# A minibinder on the face of a HotDog domain

The surface we are looking at is a patch of beta strands, bordered by a helix and several loops, on a HotDog ACOT-type domain-containing protein from Actinomycetes. It offers hydrophobic side chains, exposed backbone and a few charges, and our helical, 78-residue minibinder lies across it.

Here is the target: MSAPEIGMEVRHSRYVPYSHAHYAGNLVDGAYSLAAFGDVATEMCIRTDGDEGLFASYSDVQFKAPVRAGDCIEIIARLVRAGTRSREMEFEVRVIARGNPERSESAADLLDPPIVATTARGVVVVP

And here is the starting binder: SPGAAVLEEFLEISERGEATKEKTEDYALRFAAVNSLYLHAKGYPADAIGGVISEAQIEELRAKHGSEMADEITKALQ

Co-folded model of the target and the binder:
Amino acid sequence: MSAPEIGMEVRHSRYVPYSHAHYAGNLVDGAYSLAAFGDVATEMCIRTDGDEGLFASYSDVQFKAPVRAGDCIEIIARLVRAGTRSREMEFEVRVIARGNPERSESAADLLDPPIVATTARGVVVVP
Amino acid sequence: SPGAAVLEEFLEISERGEATKEKTEDYALRFAAVNSLYLHAKGYPADAIGGVISEAQIEELRAKHGSEMADEITKALQ
Repeated sequence: MSAPEIGMEVRHSRYVPYSHAHYAGNLVDGAYSLAAFGDVATEMCIRTDGDEGLFASYSDVQFKAPVRAGDCIEIIARLVRAGTRSREMEFEVRVIARGNPERSESAADLLDPPIVATTARGVVVVP
Repeated sequence: SPGAAVLEEFLEISERGEATKEKTEDYALRFAAVNSLYLHAKGYPADAIGGVISEAQIEELRAKHGSEMADEITKALQ
């Protein structure tokens, strides 16, 4: 494990399963993104502190674009402040590929540039 | 933990397709509040708790959810 360094990033990539789709347009609620932020924050704190930490708050949550089932997304945490027992992070979800059923049932397109879907700030408390 | 219970409620609302922006912001506020009180009860110092929830959030909590939790958090930060 290493000491906290401002600017450190943790990135996860995942495919959003259709089991998370809601009724219209295969939309996925914002809670999915918030849970994903928890996951990258946990890995960050494991790296900085050897502890999963307690994810204690979200702030400045912005839902800029939808996330859909069938999206490939990148979830990014960046450490922006470290106190004695706190780690504050900025978070972002980017959609990097999206299903295209009009072309075929299993078709998907890469998105360049990616779509910034959700951003937030959060605080994890460590021992 | 109380934060885990708040998060679990929010995830259930999300699975029903009911997690609007307003509800998401409200659950984020409540999540910060219950975690602040939990950390206080566990002996964390005021400056660690002050990083979790802001004065603006405490006032929003008071306005939307009444004074009881907001007053407890304010005392914890003193």

Every structure and binding effect here is inferred by computation rather than observed. Each candidate makes substitutions in the baseline, the best binder so far, and we keep them only if it ranks higher.

## The central helix and its flanks

We begin with G to N at position 17 and G to Q at position 51. Loop residue G17 has no steady target contact, while G51, in the third helix, grazes the target's V123. Relative to the baseline, the pair makes the predicted interaction weaker. No reliable pose emerges, and we cannot separate the substitutions' effects.

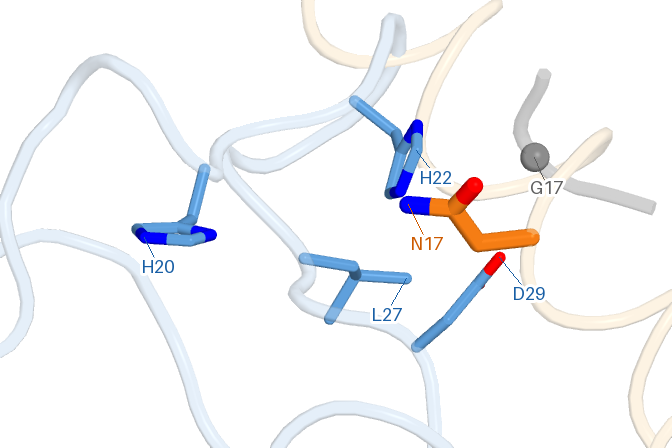
G (gray) to N (orange) at position 17, overlaid on the baseline pose, with target H20, H22, L27 and D29 in blue. Dashes in these pictures mark polar contacts in a single prediction; only those that persist from model to model count as bonds in the text.

In the central helix, N35 packs against the target's A56 and hydrogen-bonds to its backbone. We evaluate N to Q at position 35, and the computed call is unfavorable. The pose is uncertain, but a longer side chain may carry the amide past its partner.

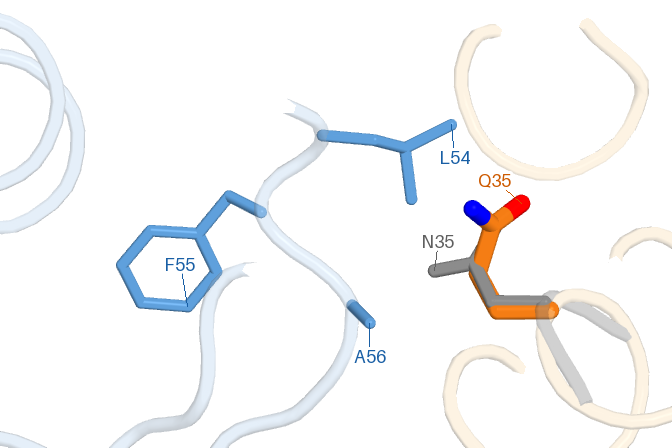
N to Q at position 35, overlaid on the baseline pose beside target L54, F55 and A56.

At that same backbone contact, N to F at position 35 appears to impair predicted binding. There is no dependable pose, though phenylalanine's inability to make that hydrogen bond is a plausible cause.

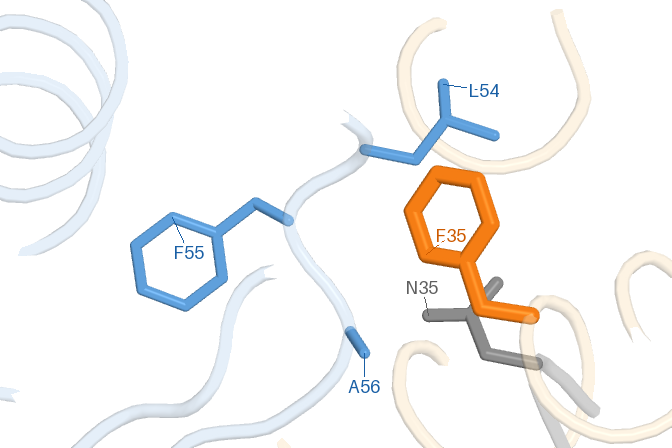
N to F at position 35, with target L54, F55 and A56.

Now take F to N at position 31 with P to N at position 45. The central helix's F31 lies across target F55, A56, S57 and Y58, and loop residue P45 brushes target R85. Introducing both decreases predicted affinity. The binder's placement is unclear; I suspect the lost ring, but proline could matter too.

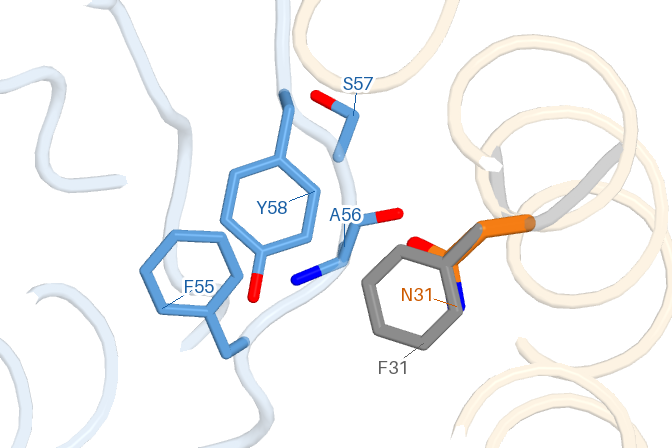
F to N at position 31, overlaid on the baseline pose beside target F55 through Y58.

In the first helix, F10 rests against target A31 and L34. It would seem that F to L at position 10 leaves predicted affinity about where it was. Leucine keeps the A31 contact, perhaps supplying enough hydrophobic surface. The baseline retains F10.

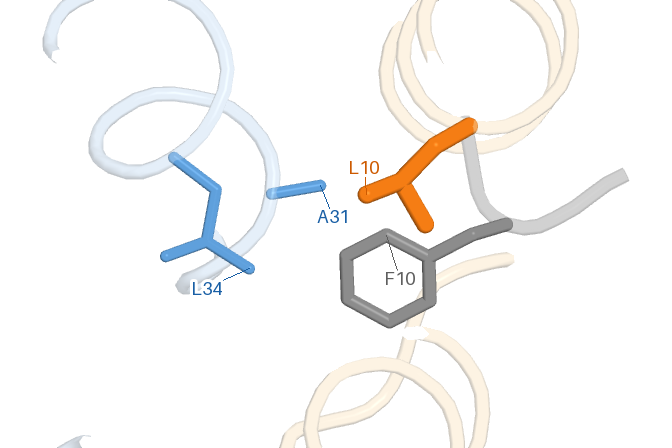
F to L at position 10, with target A31 and L34.

Back in the central helix, A28 just reaches target Y58. Swap A to S at position 28, and we get a weaker predicted binder. No trustworthy pose results; a hydroxyl may be costly to bury here.

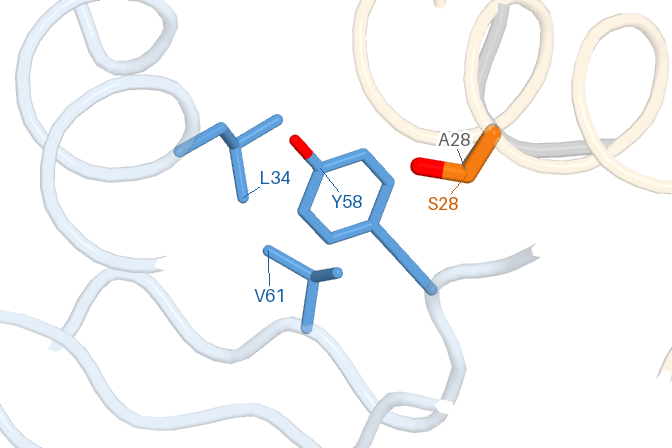
A to S at position 28, overlaid on the baseline pose beside target L34, Y58 and V61.

One turn along, A32 sits against target S57. Relative to the baseline, A to M at position 32 weakens the modelled interaction. The pose is unresolved, and methionine may simply need too much room.

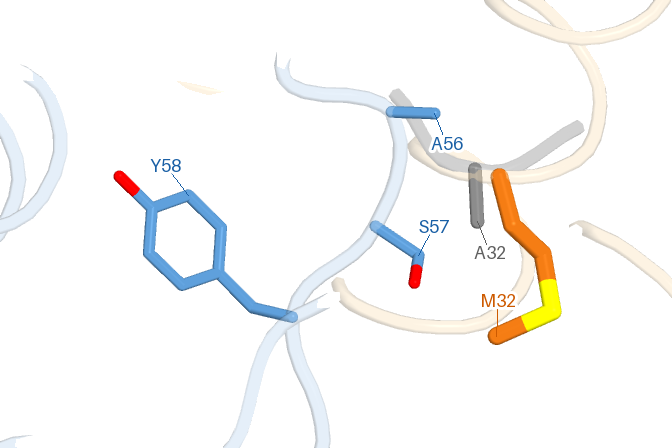
A to M at position 32, with target A56, S57 and Y58.

Further along, L39 meets target V125. For L to M at position 39, the computed call is unfavorable. Without a reliable pose, we can only suppose that a flexible, unbranched chain fits less snugly.

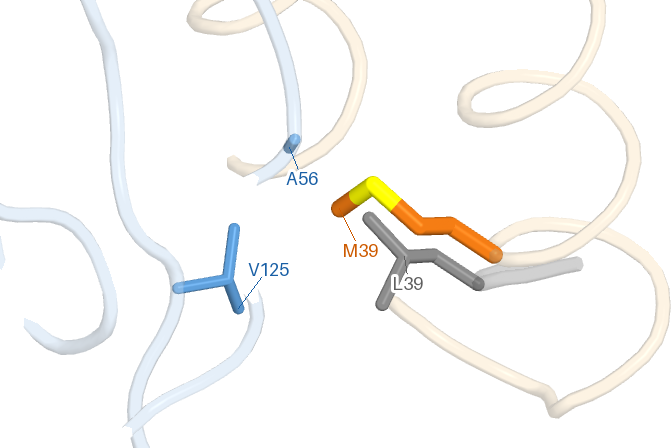
L to M at position 39, with target A56 and V125.

The next candidate combines T to M at position 24, which contacts target F63 from the central helix, and Y to L at position 44, a loop residue lying against target R85 and V125. The combination appears to impair predicted binding. Its placement is uncertain, and either crowding at 24 or lost aromatic surface at 44 could be responsible.

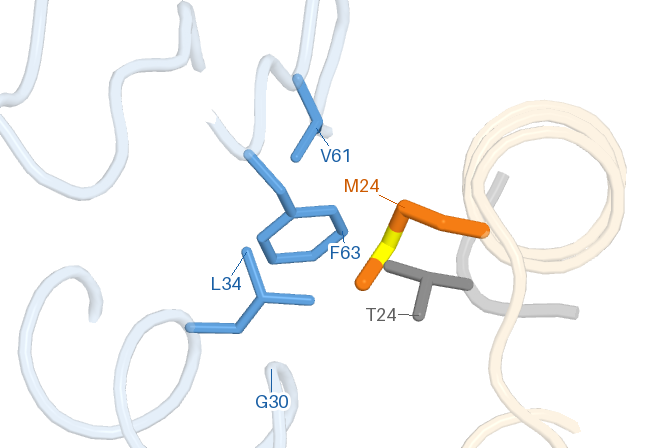
T to M at position 24, with target G30, L34, V61 and F63.

## The first helix and the edges of the interface

Consider R to Y at position 16 with L to I at position 39. R16, in the first helix, has no steady partner, while L39 touches target V125. Introducing both leaves predicted affinity essentially unchanged, so neither is kept. The pose shifts: Y16 meets target F63, A65 and P66, and I39 meets target L54 and V125. Binder L7 gains target L34 and Y58, while binder Y44 loses target R85. The gains may merely offset the cost of shifting.

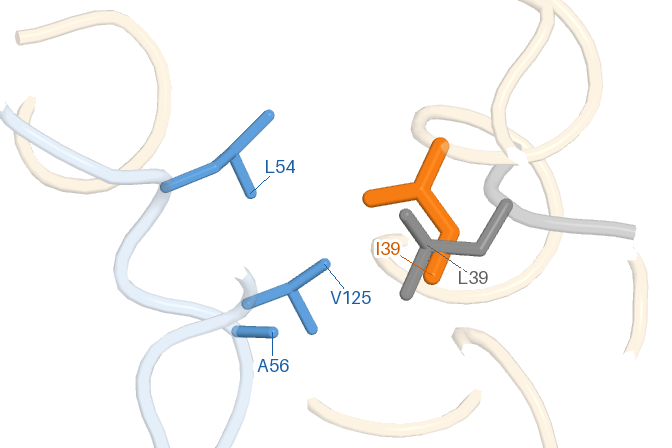
L to I at position 39, with target L54, A56 and V125.

Next come S to I at position 14 and F to I at position 31. The first helix's S14 touches and hydrogen-bonds to target D29, and F31 covers target F55 through Y58. It would seem that the pair leaves predicted affinity lower. No convincing pose emerges; the missing hydroxyl, the missing ring or both may explain it.

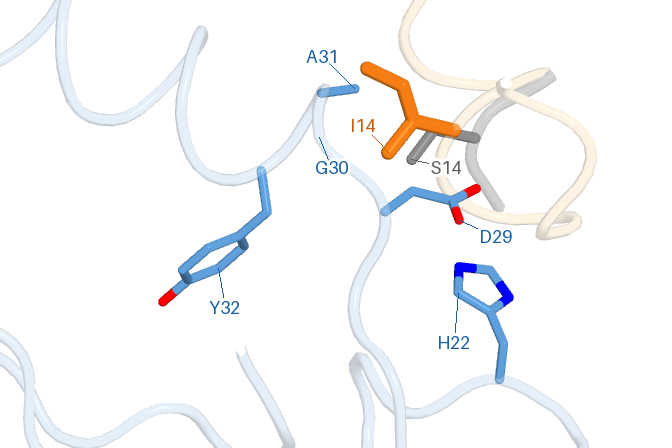
S to I at position 14, overlaid on the baseline pose beside target H22 and D29 through Y32.

We return to the binder's loop glycine, which lacks a steady target contact. Swap G to S at position 17, and the binder ends up weaker in the prediction. The pose is uncertain and contacts offer no explanation, though the loop may need glycine's backbone freedom.

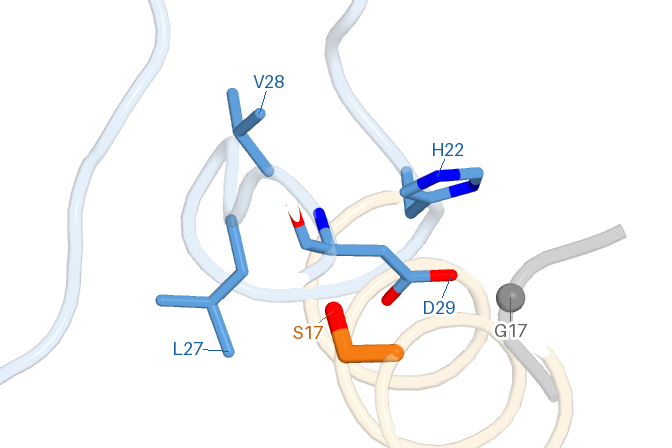
G to S at position 17, overlaid on the baseline pose beside target H22, L27, V28 and D29.

Now pair E to Q at position 15 with G to D at position 51. E15, in the first helix, skims target H22, and G51 skims target V123. Relative to the baseline, the predicted interaction is far stronger, and we carry both forward. Q15 packs against target D29, while D51 forms a salt bridge with target R81 and touches and hydrogen-bonds to target S86. Removing a negative charge near an aspartate and adding one near an arginine could both help; we cannot divide the credit.

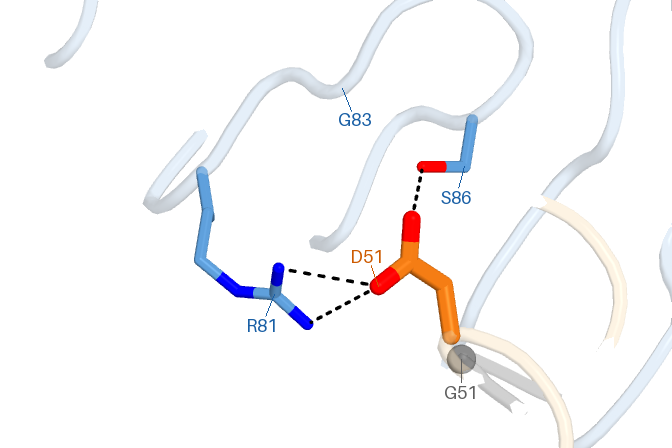
G to D at position 51, with target R81, G83 and S86.

## The aromatic rings of the central helix

Binder F31 still spans target F55 through Y58. We evaluate F to Y at position 31, and the computed call is neutral. Tyrosine keeps the packing on A56 through Y58 and hydrogen-bonds to F55's backbone, perhaps just repaying the cost of removing water from its hydroxyl. F31 stays.

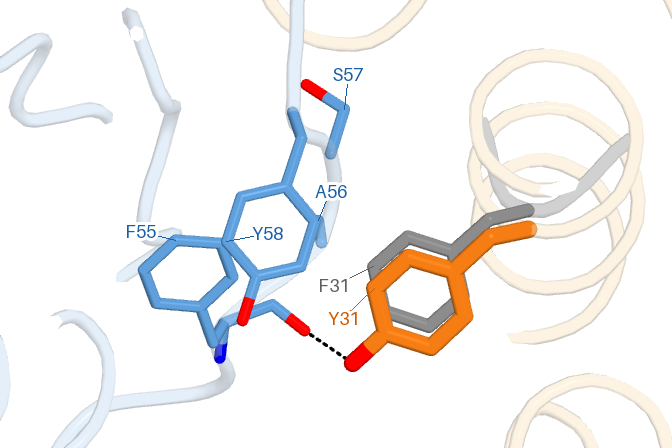
F to Y at position 31, with target F55 through Y58.

A turn away, Y27 makes glancing contact with target Y58. Y to F at position 27 appears to improve predicted binding, and it joins the baseline. F27 now packs against Y58, possibly because a ring without a hydroxyl settles more easily onto this hydrophobic patch.

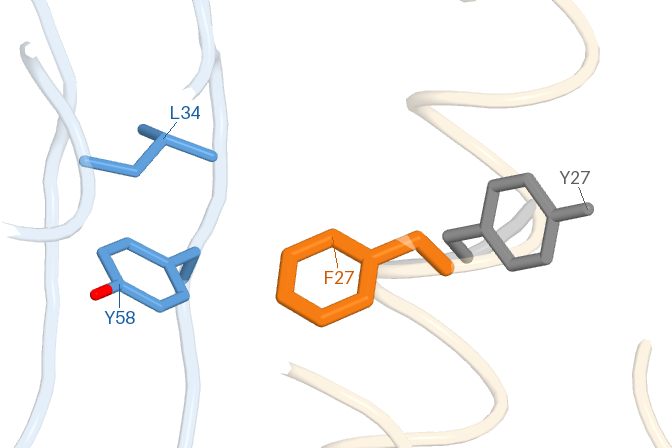
Y to F at position 27, with target L34 and Y58.

## The outer helices and the loop

Take R to V at position 16 with V to E at position 52. R16 grazes target Y23; V52, in the third helix, rests on target A56 and hydrogen-bonds through its backbone to target S57. Introducing both sharply decreases predicted affinity. V16 has no steady contact, while E52 touches target A56 and V123 and hydrogen-bonds to S57. The pose shifts, and binder L7 and L39 gain packing, but Q15 leaves target H22 and D51 loses its bonds to target R81 and S86. Those losses probably dominate.

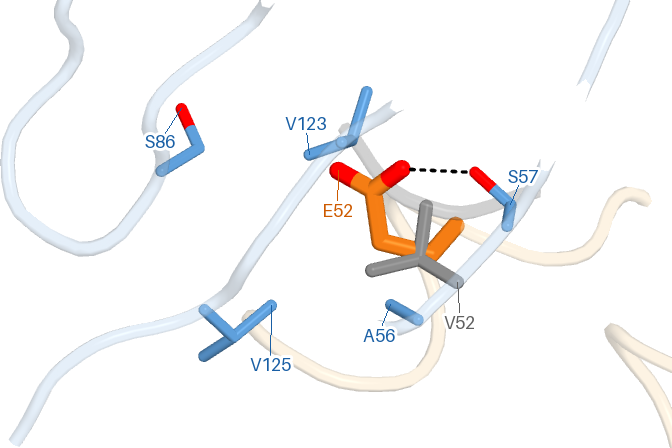
V to E at position 52, with target A56, S57, S86, V123 and V125.

Another candidate has Y to W at position 44 and V to H at position 52. Y44 contacts target R85 and V125, and V52 contacts target A56 and S57. It would seem that the pair leaves predicted affinity lower. W44 covers target V125 through P127, and H52 meets target A56, S57 and V123. Other contacts form, including a salt bridge from binder D47 to target R85. These may not repay the loss of position 52's backbone bond, D51's salt bridge and Q15's packing on target H22.

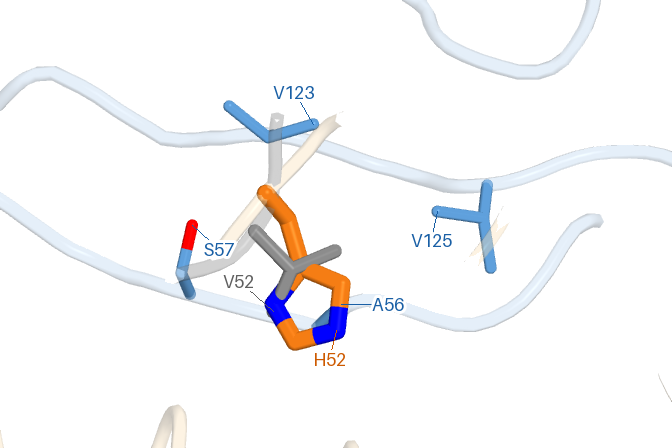
V to H at position 52, with target A56, S57, V123 and V125.

In this baseline, loop residue P45 leans on target R85. Swap P to Q at position 45, and the candidate is expected to bind much like the baseline. Q45 has no steady contact, while binder L39 picks up target L54, perhaps compensating. We keep proline.

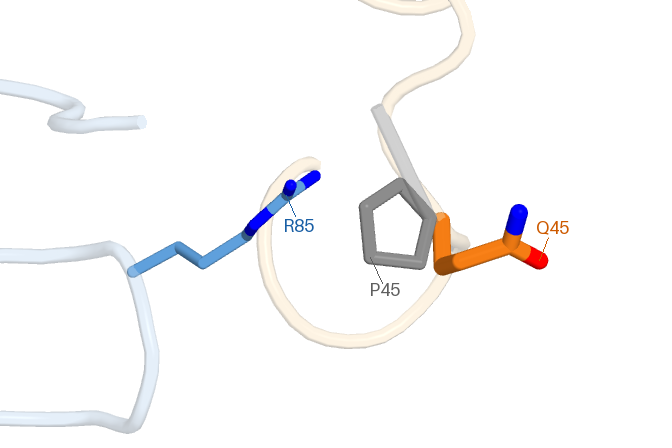
P to Q at position 45, with target R85.

In the first helix, L11 sits against target A31. Relative to the baseline, L to R at position 11 makes the predicted interaction far stronger, and we keep it. R11 still touches A31, so its own contacts do not explain the gain. Nearby, binder F10 reaches target F63, S14 hydrogen-bonds to the backbone of target G30, and Q15 packs against target D29, suggesting a better-seated helix.

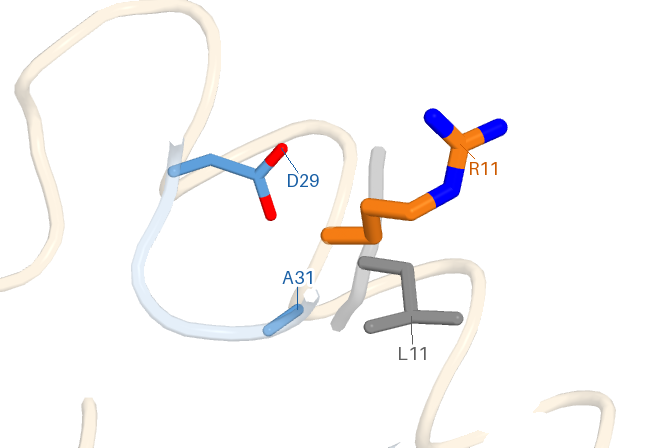
L to R at position 11, with target D29 and A31.

## The whole interface

The best design carries R11, Q15, F27 and D51. Its interface is confidently modelled, and it is predicted to bind far better than the start.

Here is its sequence: SPGAAVLEEFREISQRGEATKEKTEDFALRFAAVNSLYLHAKGYPADAIGDVISEAQIEELRAKHGSEMADEITKALQ

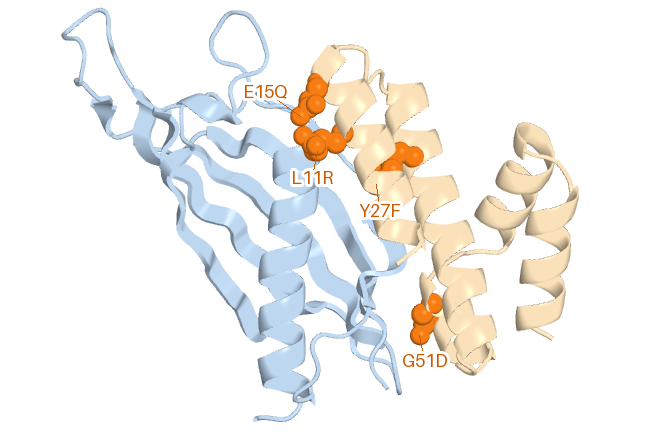
The final complex, with the target pale blue, the binder pale orange and side chains that differ from the start as orange spheres.

So what does this target want? Along the binder's central helix, the predictions favor phenylalanine at 27 against target L34 and Y58, phenylalanine or tyrosine at 31 over the strand, and asparagine at 35 for the backbone of target A56. They favor alanine at 28 and 32, and a branched hydrophobic residue at 39, which joins binder Y38 and Y44 over target L54 and V125.

Around that core, they favor a hydrophobic residue at 10, arginine at 11, and glutamine at 15 together with aspartate at 51, which faces target R81 and S86. Binder S14, T24, Y44 and V52 seem worth keeping, although we see them changed only in pairs.

The predictions argue against replacing glycine 17, adding bulk at 32 or 35, or removing the ring at 31, and against gaining contacts at the price of the salt bridge to target R81.